# Reading a minibinder's interface with YjhB

A phenylalanine sits on a strand of the target, with leucine and isoleucine side chains nearby. The target is YjhB, a NUDIX-family ADP-ribose pyrophosphatase from Actinomycetes, and the starting design is a 64-residue minibinder with two helices.

Target sequence: MGRRIDYYDDPNAPKANSLVPSVNVVVENDKGEILMIRRTDNDNWALPGGAIDLGESVTQAAIRETKEETGIDVEITGLLGIYSDPKHVIHYTSNNEVRQEFSILLTASPKSKELRSSDESREVLWISPGEGMERAMDRSMRLRIEHYLRRPGSPILAGE

Starting binder: GERMFEGFTEEQKRLIINELLRLLREFLERNEEEENDDPEYAELRERFIERNRGYIERLERELQ

The predicted pose of the binder on its target:
Amino acid sequence: MGRRIDYYDDPNAPKANSLVPSVNVVVENDKGEILMIRRTDNDNWALPGGAIDLGESVTQAAIRETKEETGIDVEITGLLGIYSDPKHVIHYTSNNEVRQEFSILLTASPKSKELRSSDESREVLWISPGEGMERAMDRSMRLRIEHYLRRPGSPILAGE
Amino acid sequence: GERMFEGFTEEQKRLIINELLRLLREFLERNEEEENDDPEYAELRERFIERNRGYIERLERELQ
Repeated sequence: MGRRIDYYDDPNAPKANSLVPSVNVVVENDKGEILMIRRTDNDNWALPGGAIDLGESVTQAAIRETKEETGIDVEITGLLGIYSDPKHVIHYTSNNEVRQEFSILLTASPKSKELRSSDESREVLWISPGEGMERAMDRSMRLRIEHYLRRPGSPILAGE
Repeated sequence: GERMFEGFTEEQKRLIINELLRLLREFLERNEEEENDDPEYAELRERFIERNRGYIERLERELQ
């Protein structure tokens, strides 16, 4: 079984061999809850998201990944930030990809209600952001939720 | 897809593209000039470099 391992400013991290633009999505319902998944590959909680394929738009990738991982149809409502710290690398052990992080964080509203887990999302739920932050999650994912809670007036550039 | 950033303002589009292009170009330069003889990663590196060139070409077209 392949695993995902995140490294931050770690001299022992494997050298990145890939840089792929990706998306993550804060999907907020009318109760102020956000959509979160529990990743199969490391059991951390995360916002839905994934890599942007060469043939799709950023918006299309966000909608597709959210639907695949959670079952929820969404409408994209905004751009919250860009997360591109070159010292954040992600090792996917199944194929030995070591990805330098570049993620576009979007906000969205749900257009459907039925949750569905997937091969990549062991659990899916609506949760208040405060309760969500008590869950085990990658450092950058926690930072993204913290930034969401600030309600910034312009996109965040987080390229440490 | 010719409309990678459909739904974004021109300011948002240029912000993302400029940062992503800078990082992709730096990454590609680092991997092409740095001799890495690890055979486990050699085939993967070639495949990923080609994908990165695809992103660069697409992003450059978006700026035109």

That phenylalanine is target F102, and the binder's first helix lies across it. The binder's opening loop meets target V58, while its second helix reaches target S18, L54 and E97. All structures and binding outcomes here are computed, not measured.

Each mutant is made from the running best, initially the starting design, and compared with it. Edits always refer to binder residues.

## 1. E19->I

E19, on the first helix, rests against target F102. Does E19->I help or harm binding?

Prediction: It helps, and this mutant becomes the running best. I19 touches target F102 and E160, and binder R22 gains a salt bridge to E160, though binder M4 and I16 lose some packing. Isoleucine probably suits the aromatic ring better, and it removes a negative charge near an acidic residue.

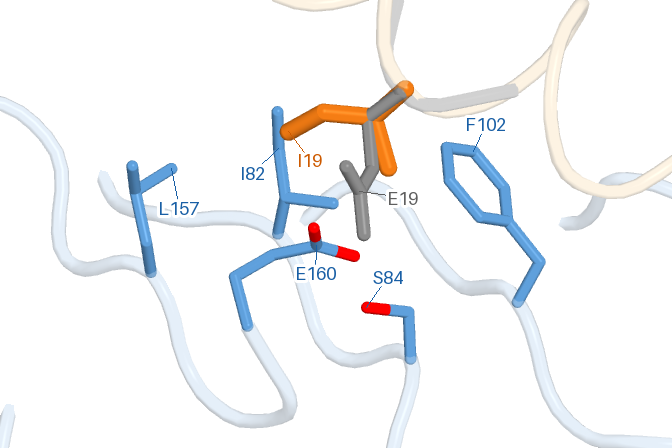
E19->I, with the old side chain gray, the new one orange, and target residues including I82, F102 and E160 blue. Each close-up shows one of several predicted models, with close polar atoms joined by dashes; some don't hold up in repeat predictions, and the text doesn't count them.

## 2. I19->S, L20->Q, R30->W, R58->N

Binder I19 touches target F102 and E160, and L20 touches target P21 and F102. R30 hydrogen-bonds to target Q100, and R58 to the backbone of target E56. How would you describe the impact of these edits?

Prediction: Strongly negative, most likely. No reliable binding pose emerges. Placing polar side chains against F102 is a plausible cause, but the edits cannot be separated.

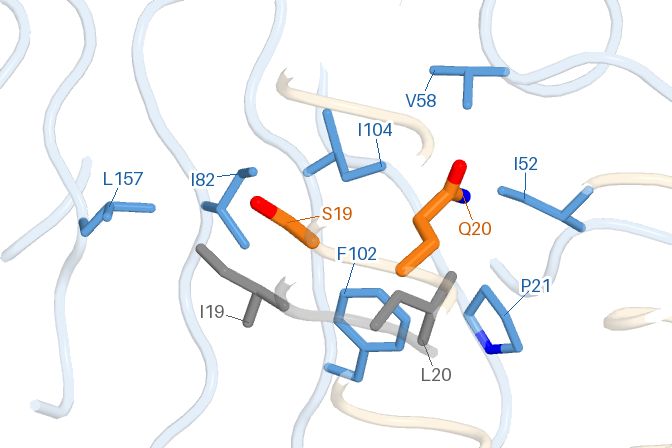
L20->Q and I19->S near target P21, I82, F102 and I104.

## 3. E2->V, I17->A, L23->K, F27->M

Loop residue E2 and first-helix I17 make no lasting target contact. Further along the helix, L23 touches target F102, and F27 covers target A16 through L19. What happens to binding with these edits?

Prediction: It probably improves, and all four edits are carried forward. V2 meets target E56, S57 and Q60. K23 hydrogen-bonds to the backbone of target S84 and forms a salt bridge with target E160. M27 keeps the old contacts and adds target Q100, while A17 stays uninvolved. Any of these gains could contribute.

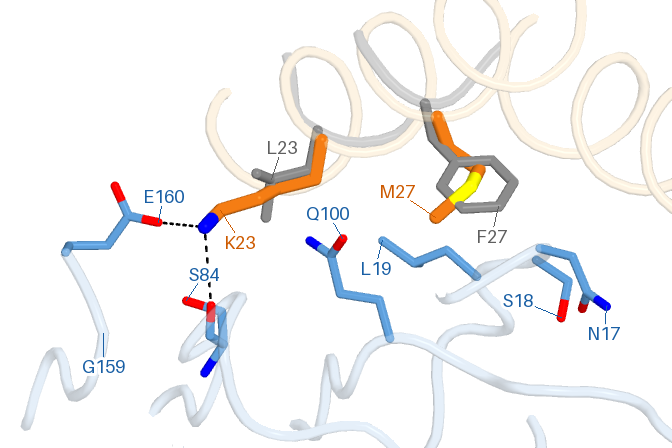
F27->M and L23->K near target L19, S84, Q100 and E160.

## 4. Q12->F, I16->K, L20->F, R58->P

Binder Q12 touches target L79, I16 nestles among target L79, I82, F102 and I104, and L20 meets target P21 and F102. R58 hydrogen-bonds to the target backbone at L54 and E56. Should you expect binding to stay intact or change?

Prediction: It changes, much for the worse, with no dependable pose. Lysine in a hydrophobic cluster, bulkier rings and proline in a helix are all possible causes.

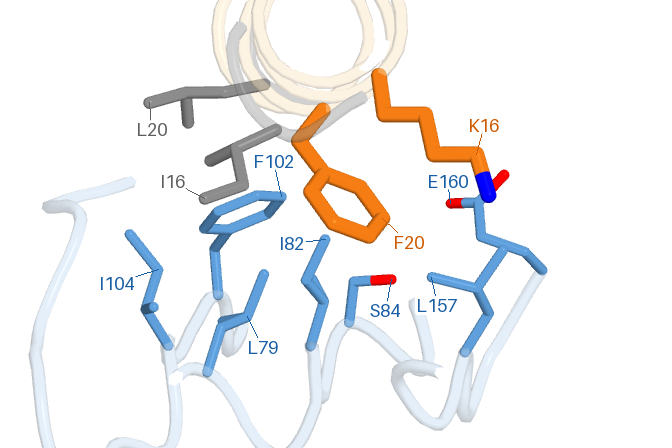
I16->K and L20->F, laid onto the earlier design's pose, near target L79, I82, F102 and I104.

## 5. E6->D

The backbone of loop residue E6 hydrogen-bonds to target T59. What verdict would you give E6->D?

Prediction: Neutral; binding is flat, and the edit is not kept. D6 makes the same bond, which presumably depends little on side-chain length.

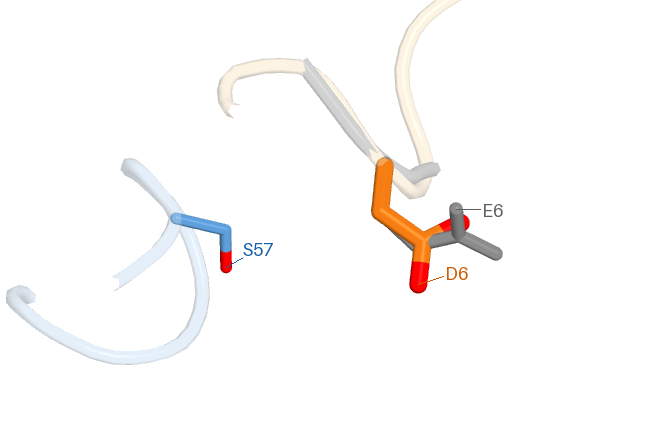
E6->D beside target S57.

## 6. R30->L

R30, late in the first helix, hydrogen-bonds to target Q100. Does R30->L help or harm binding?

Prediction: Neither, really. L30 has no persistent target contact, suggesting that the lost bond adds little.

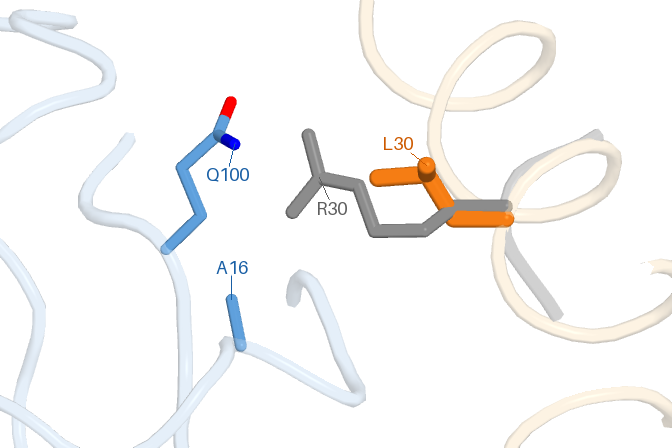
R30->L near target A16 and Q100.

## 7. M4->L

Loop residue M4 leans on target V58, and their backbones share a hydrogen bond. How would you describe the impact of M4->L?

Prediction: Negligible, most likely. L4 preserves both interactions and also touches target S57. A similarly sized hydrophobic residue appears to do the same job.

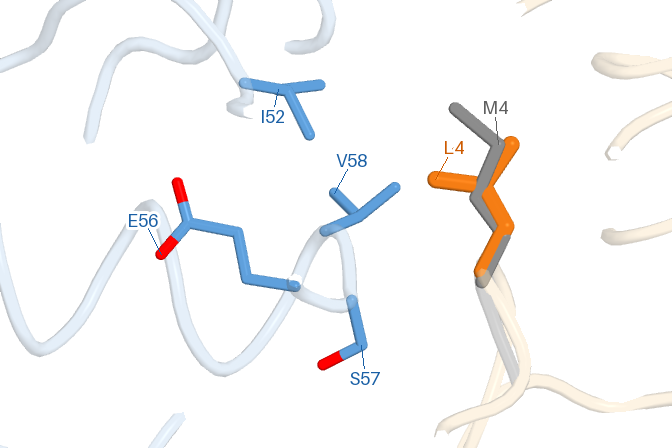
M4->L near target I52, S57 and V58.

## 8. L44->T

L44, on the second helix, only grazes target N95 and N96. What happens to binding with L44->T?

Prediction: It probably stays level. T44 just brushes N95, so this position seems too peripheral to matter much.

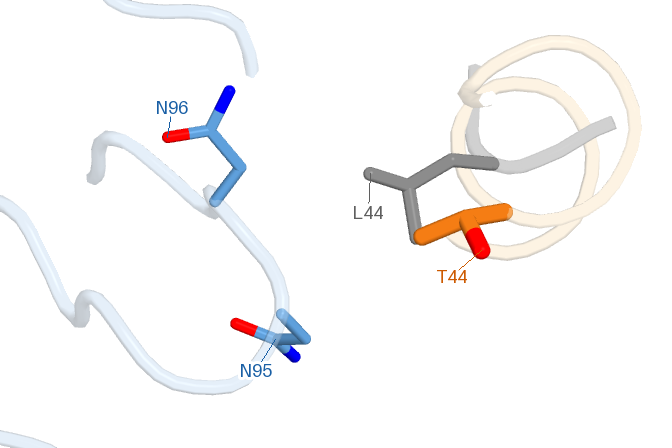
L44->T beside target N95 and N96.

## 9. L15->A

First-helix L15 lies against target I82, P155 and L157. Should L15->A leave binding intact or change it?

Prediction: Leave it intact. A15 loses those contacts, while binder M4 and F8 find new packing. That adjustment may compensate, or L15 may simply contribute little.

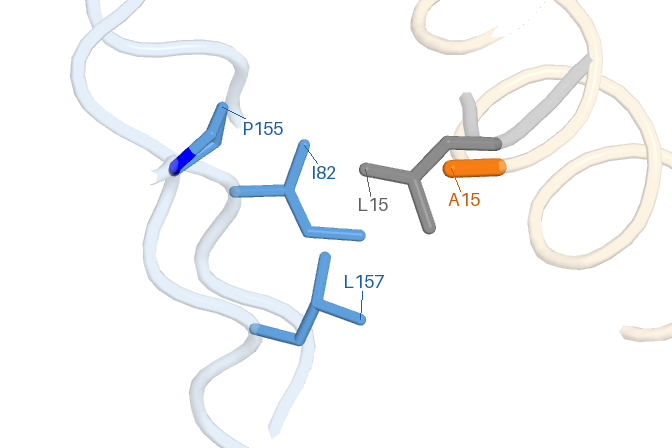
L15->A near target I82, P155 and L157.

## 10. I16->V

First-helix I16 contacts target L79, I82, F102 and I104. What is your verdict on I16->V?

Prediction: Neutral; binding holds steady. V16 reaches only I82 and I104, but a smaller hydrophobic side chain apparently suffices.

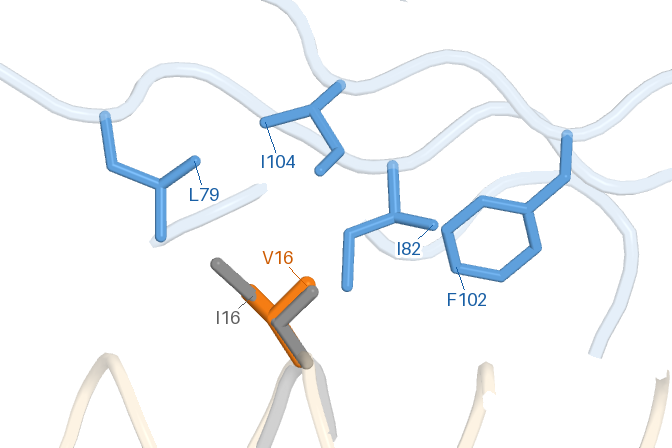
I16->V among target L79, I82, F102 and I104.

## 11. R3->V, Q12->H, L15->A, Y55->A

Binder R3 skims target S57, Q12 touches target L79, and L15 meets target I82, P155 and L157. Second-helix Y55 rests on target P21 and L54 and hydrogen-bonds to the backbone of target I52. Do these edits help or harm binding?

Prediction: They harm it. H12 still touches L79, but V3, A15 and A55 make no stable contact. The pose shifts, and binder M4 loses its hold on target V58. Since L15->A alone is tolerated, losing the tyrosine is the leading suspect, though unproven.

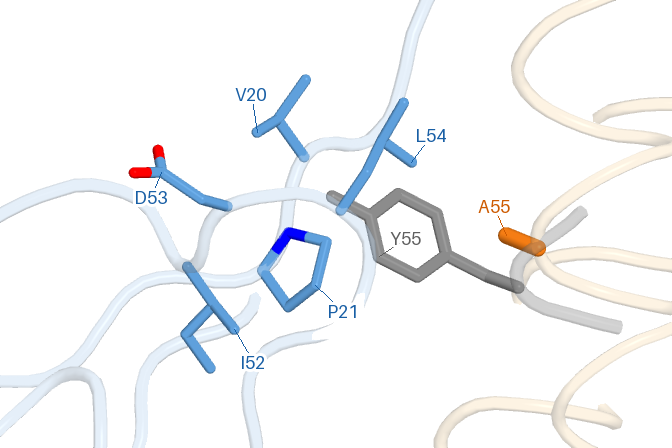
Y55->A near target P21, I52 and L54.

## 12. E6->Q

Binder E6 bonds to target T59 through its own backbone. How would you describe the impact of E6->Q?

Prediction: Most likely negligible. Q6 only brushes target S57 and T59, so neither the charge nor the bond seems essential.

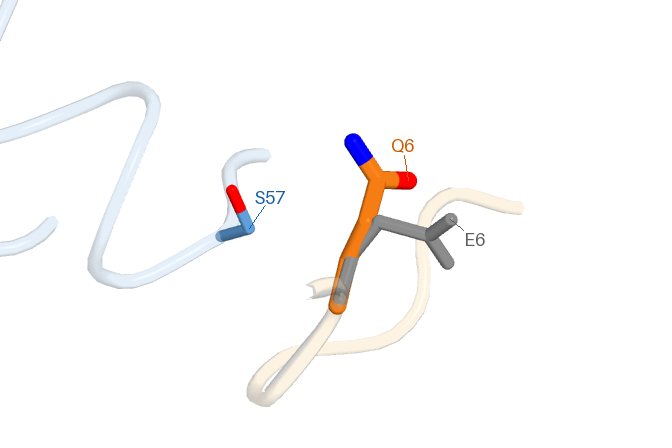
E6->Q beside target S57.

## 13. G54->Y

Binder G54, on the second helix, scarcely reaches target L54. What happens to binding with G54->Y?

Prediction: It probably stays level. The tyrosine lies against target L54 and hydrogen-bonds to the backbone of target G55. However, binder R58 loses its contacts with target L54, so gain and loss may cancel.

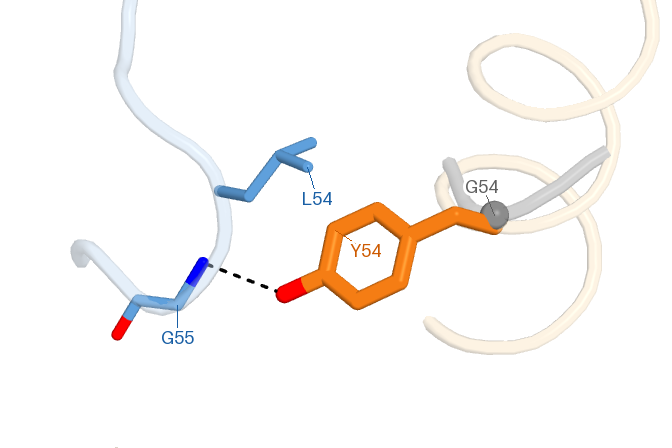
G54->Y beside target L54 and G55.

## 14. M27->Q

First-helix M27 covers target A16 through L19 and touches target Q100. Should M27->Q preserve binding or change it?

Prediction: Preserve it. Q27 loses Q100 but covers the same loop and hydrogen-bonds to the A16 backbone. This partly polar surface seems to accept either side chain.

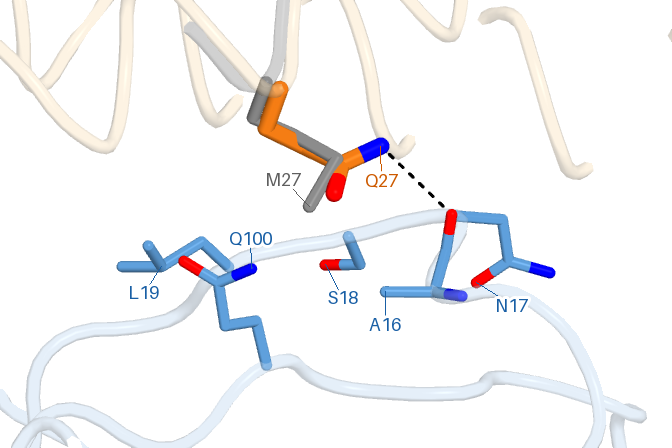
M27->Q near target A16, N17, S18, L19 and Q100.

## 15. L15->E

Binder L15 touches target I82, P155 and L157. What verdict would you give L15->E?

Prediction: Neutral; binding is flat. E15 retains only L157. With alanine also tolerated, this position probably lies at the rim of the hydrophobic patch, where a charge can reach water.

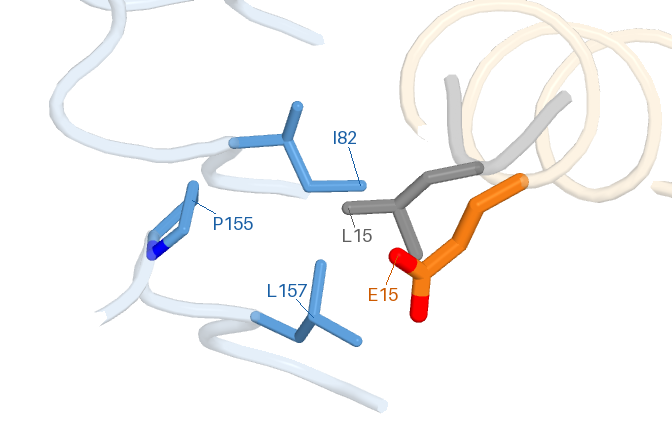
L15->E near target I82, P155 and L157.

## 16. R30->M

Binder R30 offers a hydrogen bond to target Q100. Does R30->M help or harm binding?

Prediction: Neither. M30 merely grazes target K15 and A16. As with leucine, the bond appears dispensable.

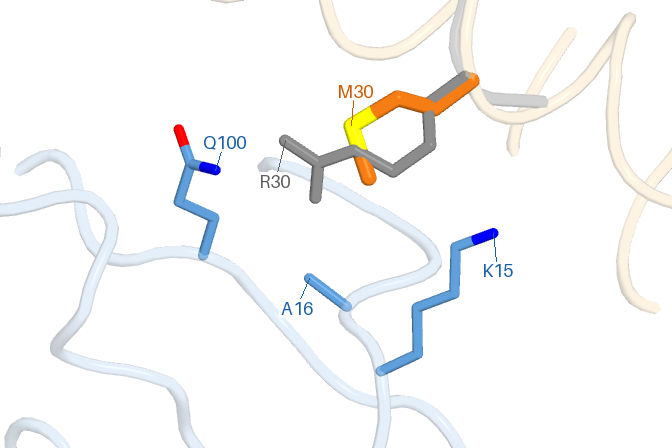
R30->M near target K15, A16 and Q100.

## 17. M4->T, E6->R, I16->L, Y41->N

Binder M4 holds target V58, and E6 bonds to target T59. I16 contacts target L79, I82, F102 and I104, while second-helix Y41 skims target N17. How would you describe the combined impact?

Prediction: Strongly negative, most likely. T4, R6 and N41 make no lasting contact, and binder F5 also lets go of V58. L16 keeps all its partners except L79. Release of the opening loop may explain the drop, but no single edit can be blamed.

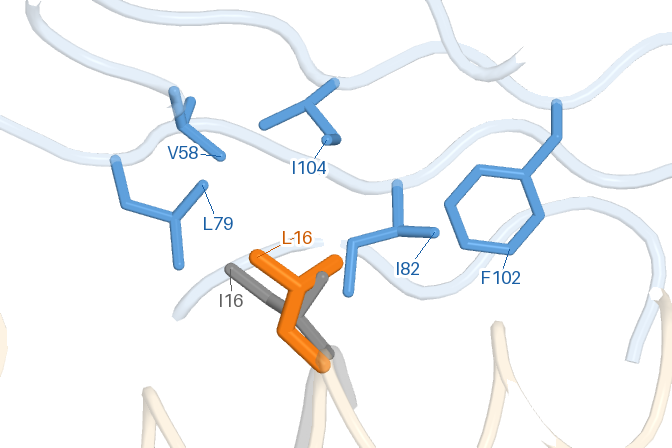
I16->L near target L79, I82, F102 and I104.

## 18. I19->F, F48->T, R51->I, Y55->G

Binder I19 touches target F102 and E160. On the second helix, F48 meets target N17, S18 and E97, R51 forms a salt bridge with E97 near target R99, and Y55 engages target P21, I52 and L54. What happens to binding with these edits?

Prediction: It probably deteriorates. F19 adds target I82 and L157, but binder K23 loses its hydrogen bond and salt bridge. T48 keeps only S18, I51 just brushes L54, and G55 loses contact. The stripped second helix plausibly outweighs any gain from the new ring.

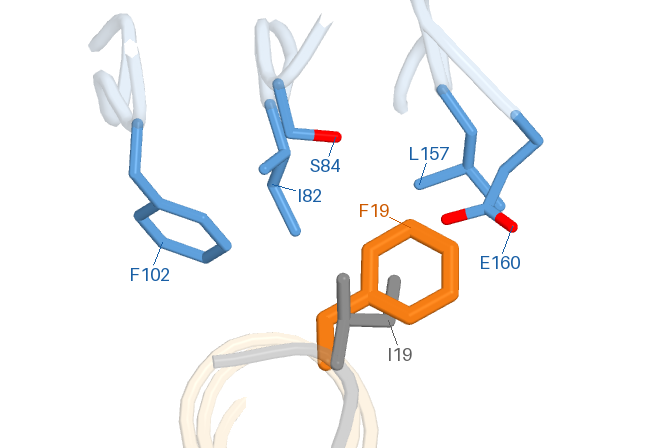
I19->F near target I82, F102, L157 and E160.

## What this target wants

The overall best is mutant 3, carrying E2->V, I17->A, E19->I, L23->K and F27->M. Its predicted binding is far better than that of the start.

Final binder: GVRMFEGFTEEQKRLIANILLRKLREMLERNEEEENDDPEYAELRERFIERNRGYIERLERELQ

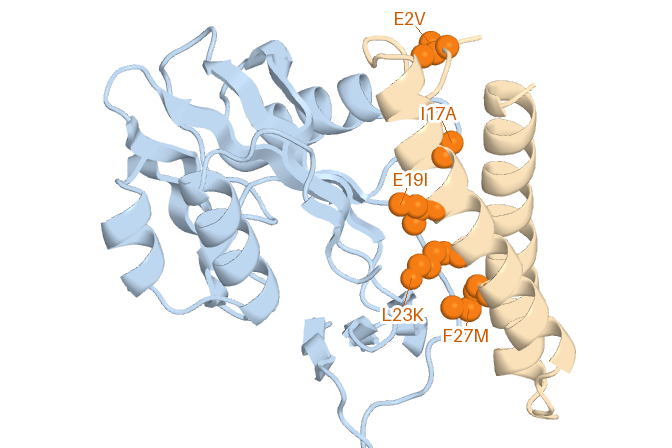
The final complex, with the target pale blue, the binder pale orange and side chains that differ from the start as orange spheres.

The predictions favor hydrophobic side chains at binder positions 16, 19 and 20, facing the patch around target F102. Isoleucine in place of glutamate at 19 is the only gain traced to one edit, and valine suffices at 16. Beside this patch, the favored design pairs binder R22 and K23 with target E160.

They also favor support on both flanks: an opening loop held against target V58, with methionine or leucine at binder position 4, and a second helix retaining aromatic F48 and Y55 and positively charged R51. Binder positions 6, 15, 27, 30, 44 and 54 tolerate the single edits tried, without predicted gain.

The changes to avoid are polar or charged residues in the central hydrophobic patch, detachment of the opening loop, and trimming of the second helix's large side chains. Those warnings rest mainly on combined edits, so they apply more firmly to regions than to individual residues.